Student: Here is the pair we are discussing. The target is a helix-turn-helix transcriptional regulator from Eubacteriales, possibly one domain of it, and the binder is a nanobody. Residue numbers run sequentially along each chain.

Target sequence: MYQLDYKAMKAKIDSSGMKQKVVAVKAGMKENHLCLILNGKRKCEAGEYISLCKALDIEPGILVKEVKTYEITGES

Starting nanobody: QVQLVESGGGLVQAGGSLRLSCAASGFTLSTYNVHWYRQAPGKEREWVAAILSADGSTHYADSVKGRFTISRDNAKNTVYLQMNSLKPEDTAVYYCNVDITYEYRGTEDYWGQGTQVTVSS

The predicted pose of the binder on its target:
């Protein structure tokens, strides 16, 4: 199972030279909507994710992370 | 028992190079996205670079793009940050970071102790 890596996406926006407002416009969404996505307070829909990747000129799929079942590691 | 240990920092003249290492224990580093951050005195921690597990792709902050290269050696369970053309502005403590997100439990952040990089003019 995979979900958006909000930390990586925010870092990518911060490194792009575009303000967050400009990125939101290029992705076809309101800035407040993007803000909620980046803070993990709203799910990023597949179309929204693709639009963000296009706005940032990056390949889809590079800003996702695998969700783990807890049973990995922690053994003594 | 998850642990990250950075090494390779030091004092270098402007224009010089250093290679930082982030050695992981207690988990397989290649299955996670690995980030480098840095923090200069009096500043907020700044994202520097990432290597993503999904496709092995690398990503950089604009301030380091073209000068820094992140790479991974899976046999050694280690991520590297090759820093070339160093500037005084690169002076900071460098940290590697892995976030592990668990179903029904949330995200656990893992950081190394940091390694100091000092670039003199």
């Amino acid at each position: 199972m995979y979900q958006l890596d909000y930390k990586a996406m925010k870092a990518k926006i911060d490194s792009s030279g575009m303000k967050q407002k400009v990125v939101a416009v290029k992705a076809g969404m309101k800035e407040n909507h993007l803000c909620l996505i980046l803070n993990g307070k709203r799910k990023c829909e597949a179309g929204e994710y693709i639009s963000l990747c296009k706005a940032l000129d990056i390949e889809p799929g590079i800003l996702v992370k695998e969700v783990k079942t807890y049973e990995i590691t922690g053994e003594s | 028992q998850v642990q990250l240990v950075e090494s390779g920092g030091g004092l270098v003249q402007a224009g010089g190079s250093l290679r930082l290492s982030c050695a992981a224990s207690g988990f397989t580093l290649s299955t996670y996205n690995v980030h480098w951050y840095r923090q200069a005195p009096g500043k907020e921690r700044e994202w520097v670079a990432a290597i993503l597990s999904a496709d092995g792709s690398t990503h950089y902050a604009d301030s380091v793009k073209g000068r820094f290269t992140i790479s991974r050696d899976n046999a050694k369970n280690t991520v590297y940050l090759q820093m070339n053309s160093l500037k005084p502005e690169d002076t900071a403590v460098y940290y590697c970071n892995v976030d592990i997100t668990y179903e029904y439990r949330g995200t656990e952040d893992y950081w190394g102790q940091g390694t100091q990089v000092t670039v003199s003019s």

How does this starting design sit on the target?

Tutor: It has no settled placement, so we cannot name dependable contacts for it. Everything here, structures and rankings alike, is inferred by computation and has not been observed in an experiment. This design is the first parent, and each candidate is compared with the parent of its moment.

Student: Take p.Leu52Val, in CDR2. What does trimming that side chain do?

Tutor: The candidate ranks worse, so Leu52 stays. Neither version is placed reliably, so contacts cannot explain the result. Valine is the smaller hydrophobic residue, and lost bulk may matter, but that is only a guess.

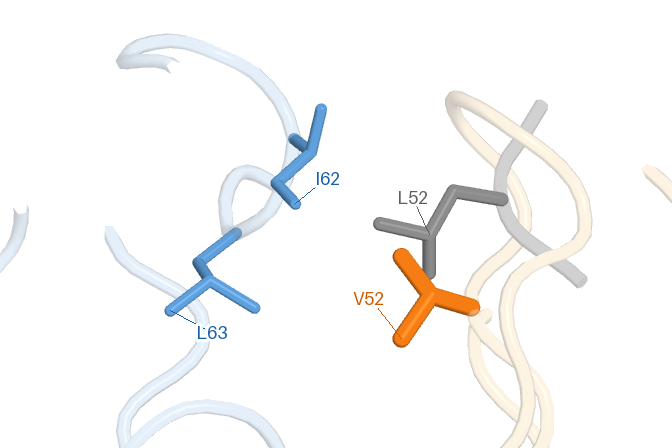
Close-up of p.Leu52Val with target Ile62 and Leu63; the old side chain is gray, the new one orange and the target's residues blue. Only one of the repeated predictions is pictured each time, with dashes for its possible hydrogen bonds; the text counts only contacts that most of the models share.

Student: And p.Gly26Tyr, which puts a large aromatic ring in CDR1?

Tutor: It ranks about level with the parent and is not carried forward. Tyr26 finds no lasting partner on the target. A big side chain probably adds little where it has nothing to rest against.

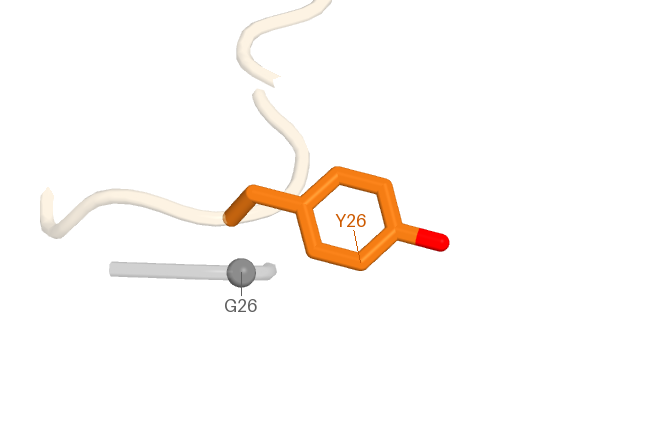
Close-up of p.Gly26Tyr, with no target residue close enough to be drawn.

Student: Next is p.Asp55Val in CDR2, a charged side chain exchanged for a hydrophobic one.

Tutor: This one ranks far better and becomes the parent. The nanobody now has a definite predicted placement, with Val55 against target Ile62, a loop residue. The likely reason is that a greasy side chain suits isoleucine, whereas aspartate's charge gains nothing from it. How Asp55 sat before is unknown.

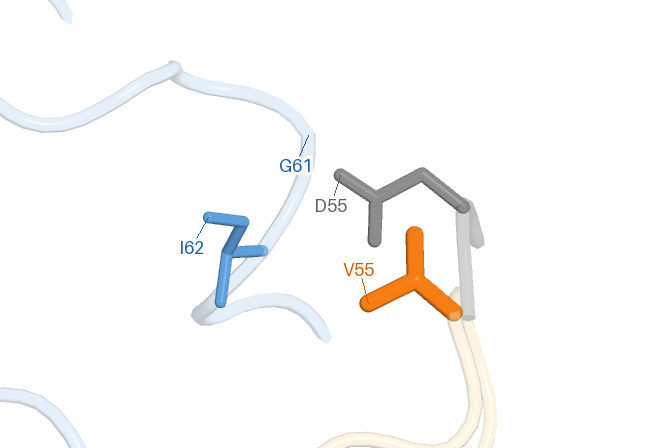
Close-up of p.Asp55Val with target Gly61 and Ile62.

Student: With Val55 in place, what about p.Ser57Tyr, nearby in CDR2?

Tutor: The ranking hardly moves, so the parent keeps Ser57. That serine only grazes target Ile62. Tyr57 covers Ile62 and Leu63 and hydrogen-bonds to Lys12, while the binder's His59 gains contacts with Ala11 and Lys12. Tyrosine's mix of ring and hydroxyl fits such mixed surroundings, yet the fuller contact list brings no predicted gain by itself.

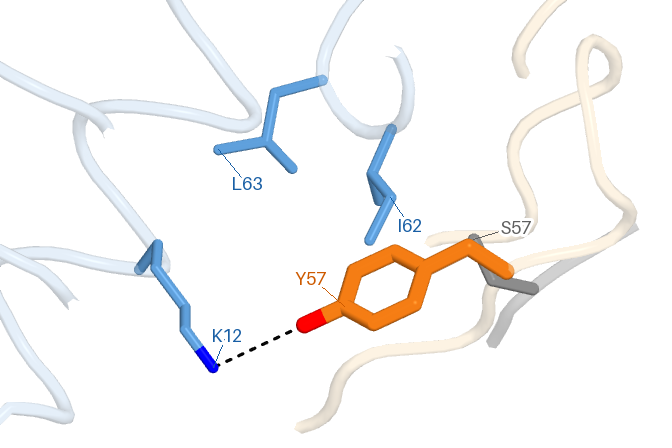
Close-up of p.Ser57Tyr with target Lys12, Ile62 and Leu63.

Student: In CDR3, how does p.Asp99Tyr fare?

Tutor: It ranks worse, and Asp99 remains. In the parent, Asp99 forms salt bridges with target Lys7 and Lys65. Tyr99 touches more residues, packing on Asp5, Tyr6, Lys7 and Lys65 and hydrogen-bonding to Asp5 and the backbone of Tyr6. A plausible reading is that these contacts don't repay the loss of a negative charge between two lysines.

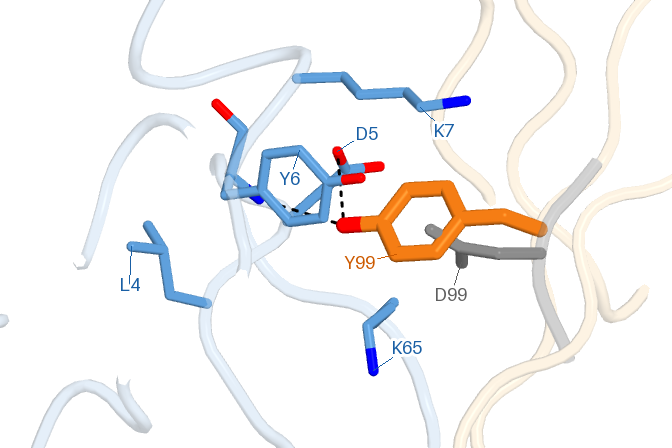
Close-up of p.Asp99Tyr with target Leu4, Asp5, Tyr6, Lys7 and Lys65.

Student: What happens with p.Tyr102Lys, also in CDR3?

Tutor: It is roughly a tie, so Tyr102 stays. The tyrosine lies against target Lys68 and Tyr70; the lysine has only slight contact with Val67 and Lys68. Asp99 picks up packing on Lys65, which might offset some of the loss. Lysine beside Lys68 is not an obvious charge match, but this parent tolerates it.

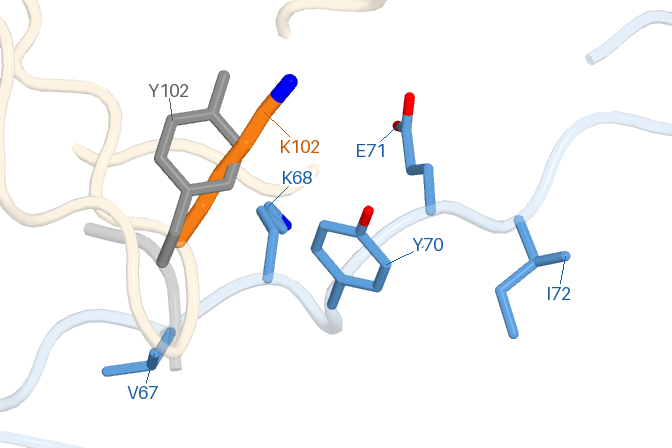
Close-up of p.Tyr102Lys with target Val67, Lys68, Tyr70, Glu71 and Ile72.

Student: Now several at once: p.Phe27Tyr+p.Thr31Val+p.Leu52Phe+p.Arg105Asn, spanning all three CDRs.

Tutor: That candidate ranks far worse, and the reliable placement disappears. In the parent, Thr31 hydrogen-bonds to target Lys68 and Leu52 packs on Ala8 and Leu63, while Phe27 and Arg105 have no steady contact. Valine cannot make threonine's side-chain hydrogen bond, which may contribute, but the four substitutions cannot be separated.

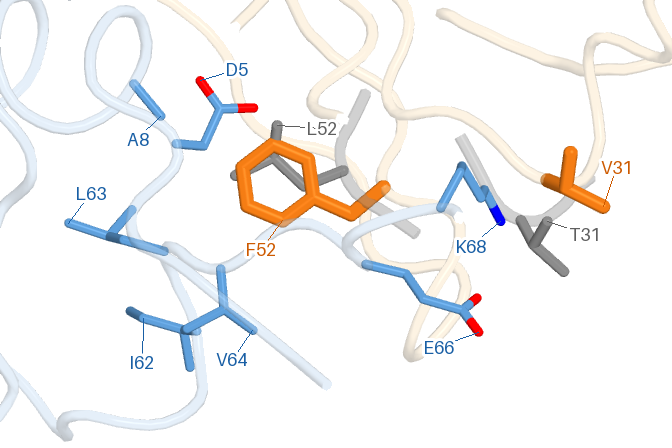
Close-up of p.Leu52Phe and p.Thr31Val with target Asp5, Ala8, Ile62, Leu63, Val64, Glu66 and Lys68.

Student: Then Arg105 alone, in CDR3: p.Arg105Tyr?

Tutor: No real change in rank, so the arginine is retained. It has no steady partner in this parent, while Tyr105 stacks up against target Tyr70. The aromatic pairing is reasonable chemistry, but it seems to add little to the predicted binding.

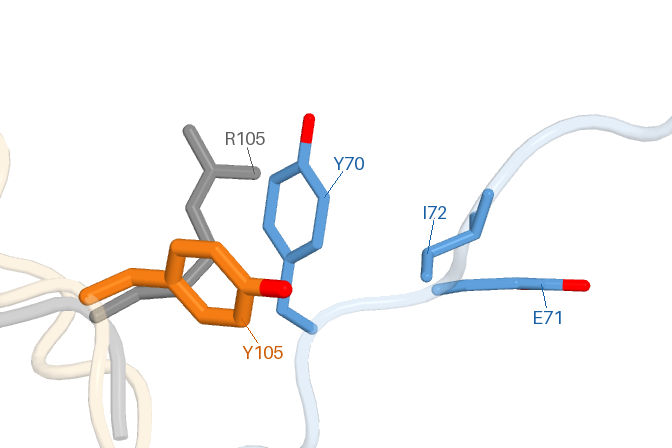
Close-up of p.Arg105Tyr with target Tyr70, Glu71 and Ile72.

Student: What of p.Gly26Tyr+p.Thr28Leu+p.Asn97His+p.Thr101Ile, two in CDR1 and two in CDR3?

Tutor: It ranks far worse, again without a dependable placement. Gly26 and Thr28 have no steady contacts in the parent. Asn97 hydrogen-bonds to target Lys7; Thr101 hydrogen-bonds to Lys65, packs on Val67 and pairs backbone to backbone with Lys68. Isoleucine has no polar group to offer Lys65, a possible factor, though the blame cannot be divided among the four.

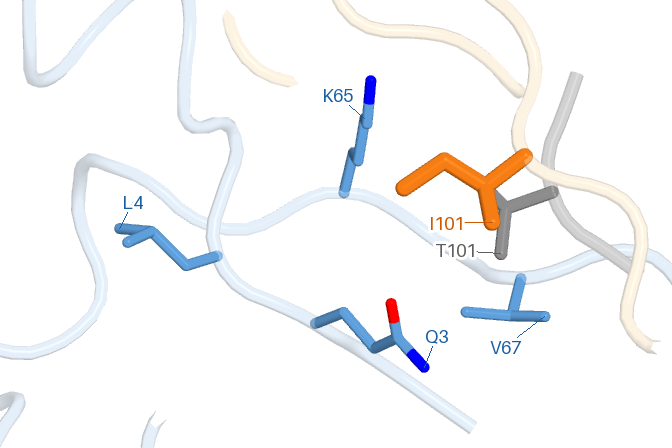
Close-up of p.Thr101Ile with target Gln3, Leu4, Lys65 and Val67.

Student: A single one in CDR1: p.Ser30Val?

Tutor: Its rank is about equal to the parent's, and Ser30 stays. Neither side chain has a steady target contact, which fits the flat result. Elsewhere, the binder's Arg105 gains a hydrogen bond to target Tyr70, without visible benefit to the ranking.

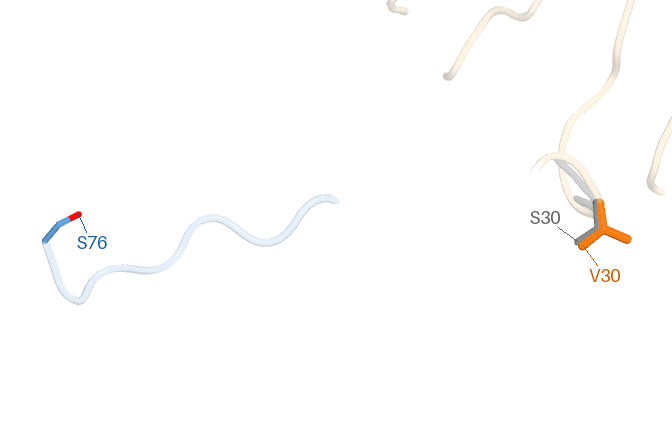
Close-up of p.Ser30Val with target Ser76.

Student: Tyr57 returns in p.Tyr32Ile+p.Ser57Tyr+p.Thr101Asp+p.Asp109Glu. How does that combination do?

Tutor: It ranks better and becomes the parent. Ile32, in CDR1, packs on target Lys68 as Tyr32 did. Tyr57 again reaches Lys12, Ile62 and Leu63. In CDR3, Asp101 adds a salt bridge with Lys65 while keeping the backbone pairing with Lys68, and Glu109 preserves the salt bridge with Lys7. His59 gains packing on Lys12; Tyr102 loses Tyr70. An acid facing Lys65 is an attractive explanation, but no single substitution can claim the gain.

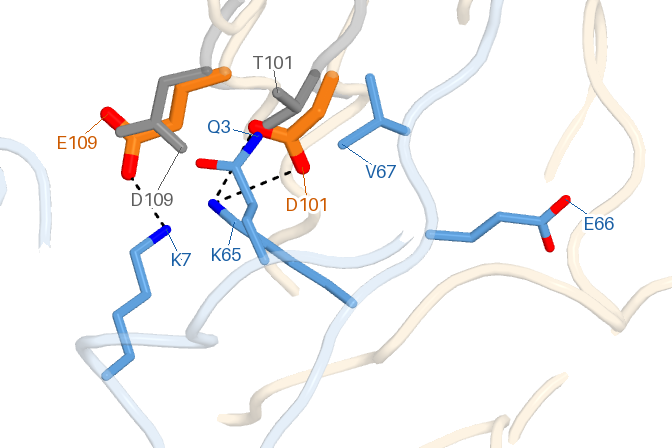
Close-up of p.Thr101Asp and p.Asp109Glu with target Gln3, Lys7, Lys65, Glu66 and Val67.

Student: From that parent, consider p.Asn33Asp+p.Tyr57Phe+p.Asn97Met+p.Tyr102Gln.

Tutor: It ranks far worse, and the model no longer settles on a placement. The parent's Asn33, in CDR1, hydrogen-bonds to target Asp5 and the backbone of Val64 and packs on Lys65. Tyr57 and Asn97 hydrogen-bond to Lys12 and Lys7, and Tyr102 packs on Lys68. An aspartate at 33 would bring negative charge towards Asp5, and phenylalanine and methionine cannot replace the hydrogen bonds. Any of these could hurt; the combination doesn't say which does.

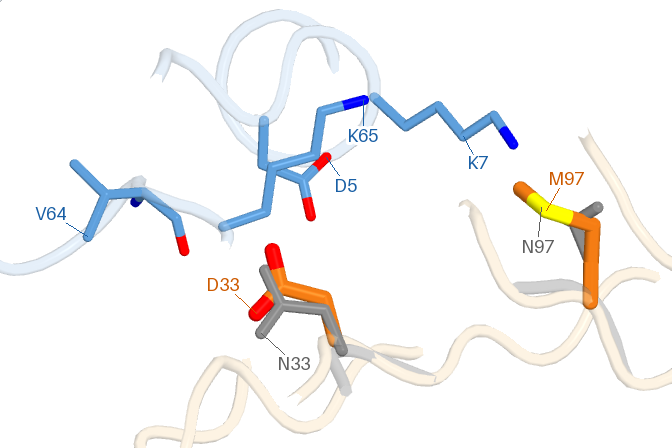
Close-up of p.Asn33Asp and p.Asn97Met, laid onto the earlier design's placement, with target Asp5, Lys7, Val64 and Lys65.

Student: Back to one change in CDR3: p.Glu103Tyr?

Tutor: It ranks better, and Tyr103 joins the parent. Glu103 offers only a backbone pairing with target Lys68. Tyr103 keeps it and packs on Met1 and Val67. Around it, the binder's Val2 and Phe27 now pack on Thr73, and Gly26 pairs backbone to backbone with Gly74. A broad aromatic side chain probably suits the hydrophobic Met1 and Val67 better than a charged one.

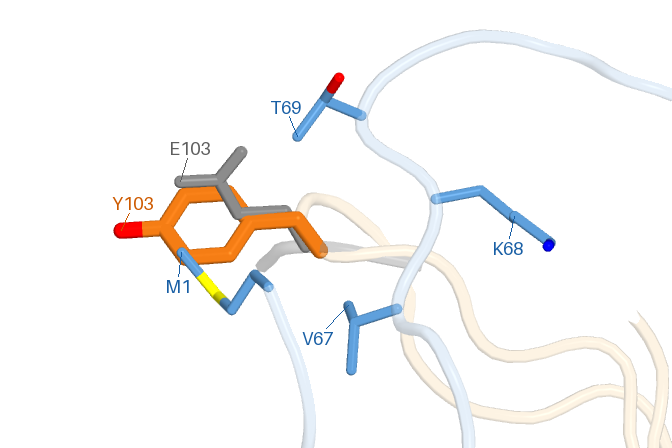
Close-up of p.Glu103Tyr with target Met1, Val67, Lys68 and Thr69.

Student: And p.Asn97His on its own?

Tutor: This candidate ranks worse, so Asn97 stays. Oddly, His97 keeps the hydrogen bond to target Lys7 and adds packing on it, while Tyr102 gains a hydrogen bond to the backbone of Ile72. The contacts do not explain the drop.

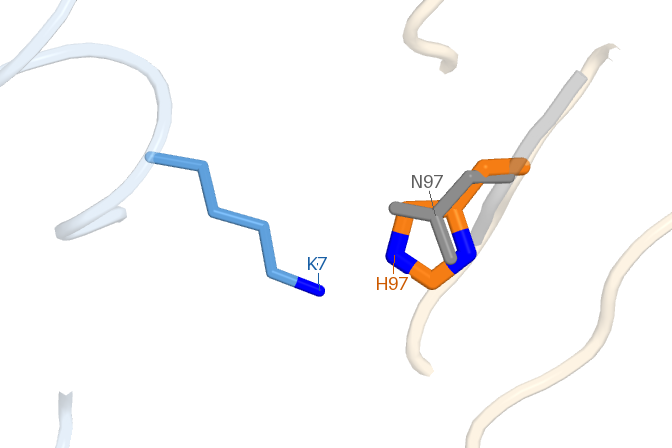
Close-up of p.Asn97His with target Lys7.

Student: How about p.Ile32Leu+p.Asp101Val+p.Tyr103Glu+p.Glu109Asp?

Tutor: It ranks worse. Leu32 still packs on target Ile72, and Asp109 still bridges to Lys7. Val101 loses the hydrogen bond to Gln3 and the salt bridge with Lys65; Glu103 gives up Met1 and Val67. Thr31's backbone hydrogen bond to Lys68 also goes, and the binder's Glu108 comes near Glu71, a like charge. Tyr103 helped when introduced alone, so its removal is a likely contributor, though not a proven sole cause.

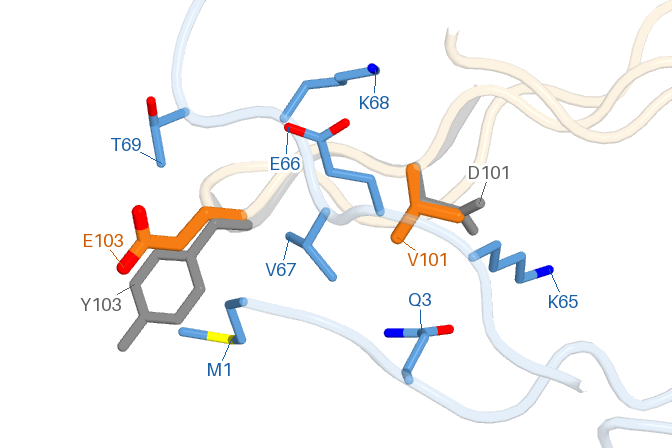
Close-up of p.Asp101Val and p.Tyr103Glu with target Met1, Gln3, Lys65, Glu66, Val67, Lys68 and Thr69.

Student: And p.Phe27Trp+p.Ile100Arg+p.Tyr102Asp+p.Tyr103Asn?

Tutor: Far worse in rank, though a placement survives. Trp27 loses target Thr73, and Arg100 loses Ile72. Asp102 still packs on Lys68 but exchanges Glu71 for Tyr70. Asn103 gives up Met1 and Val67 for Thr69 and Tyr70. Contacts from Val2, Gly26 and Thr31 vanish too. Losing hydrophobic cover probably matters, but the shares are unknown.

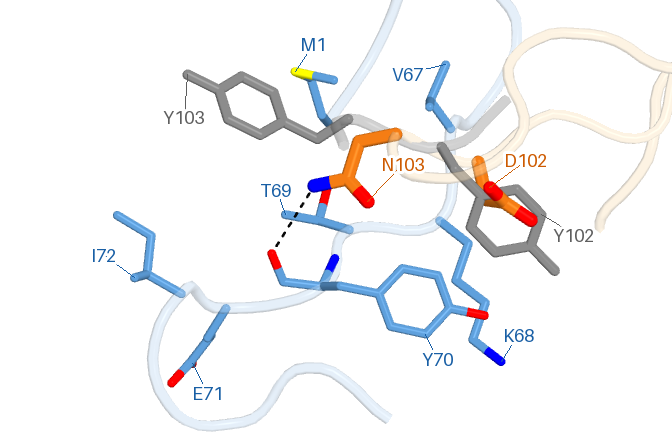
Close-up of p.Tyr103Asn and p.Tyr102Asp with target Met1, Val67, Lys68, Thr69, Tyr70, Glu71 and Ile72.

Student: Would a long, charged side chain serve at 103, as in p.Tyr103Arg?

Tutor: The prediction says it ranks worse, so Tyr103 remains. Arg103 keeps Met1 and the backbone pairing with target Lys68 but loses Val67. The contacts of Val2 and Phe27 with Thr73, and of Gly26 with Gly74, go as well. Positive charge near Lys68 is probably a poorer fit than an aromatic ring.

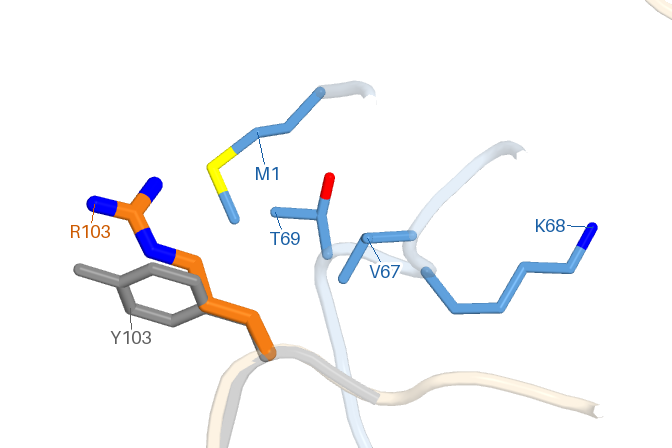
Close-up of p.Tyr103Arg with target Met1, Val67, Lys68 and Thr69.

Student: What about p.Asn97Asp?

Tutor: It comes out about even, so the parent is unchanged. Asp97 replaces the hydrogen bond to target Lys7 with a salt bridge. Lys7 already has acidic partners in Asp99 and Glu109, which may be why another adds little.

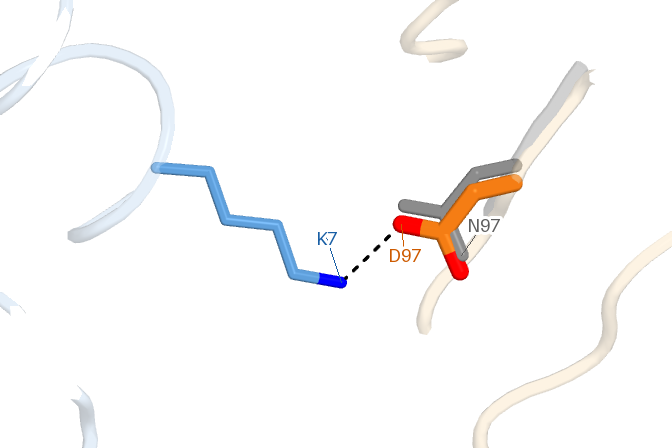
Close-up of p.Asn97Asp with target Lys7.

Student: So which design stands as the overall best?

Tutor: The parent carrying p.Tyr32Ile+p.Asp55Val+p.Ser57Tyr+p.Thr101Asp+p.Glu103Tyr+p.Asp109Glu. It ranks far better than the starting design, with a well-defined predicted interface.

Final nanobody: QVQLVESGGGLVQAGGSLRLSCAASGFTLSTINVHWYRQAPGKEREWVAAILSAVGYTHYADSVKGRFTISRDNAKNTVYLQMNSLKPEDTAVYYCNVDIDYYYRGTEEYWGQGTQVTVSS

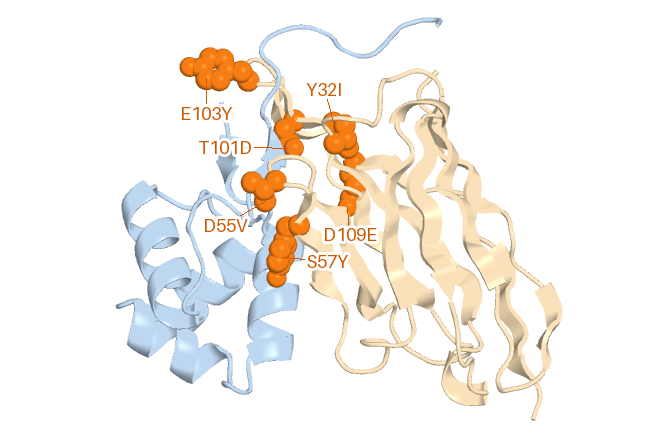
The whole final complex, with the target pale blue, the binder pale orange and the side chains that differ from the start shown as orange spheres.

Student: What, then, does this target want from a binder?

Tutor: The predictions favor hydrophobic contact combined with well-placed acids. At 55, valine against target Ile62 is strongly preferred to aspartate. At 103, tyrosine over Met1 and Val67 outranks both glutamate and arginine. Leucine at 52 suits Ala8 and Leu63; valine ranks worse there, although that test predates a settled placement.

For the lysines, keep Asp99 between Lys7 and Lys65, since tyrosine ranks worse despite its many contacts. Asp101 facing Lys65 and an acid at 109 facing Lys7 look sensible, but their support comes from combinations. At 97, asparagine and aspartate are equally acceptable, while histidine is best avoided.

Other positions call for caution. Tyr57 makes good contacts but is neutral alone. Asn33, Ile100 and Tyr102 have fitting partners in the final model, yet their losses were tested only in groups, apart from a lysine at 102 that an earlier parent tolerated. Single changes at 26, 30 and 105 made little difference in the parents where they were tried. Above all, avoid judging a substitution by how many contacts it adds: what it gives up can matter more.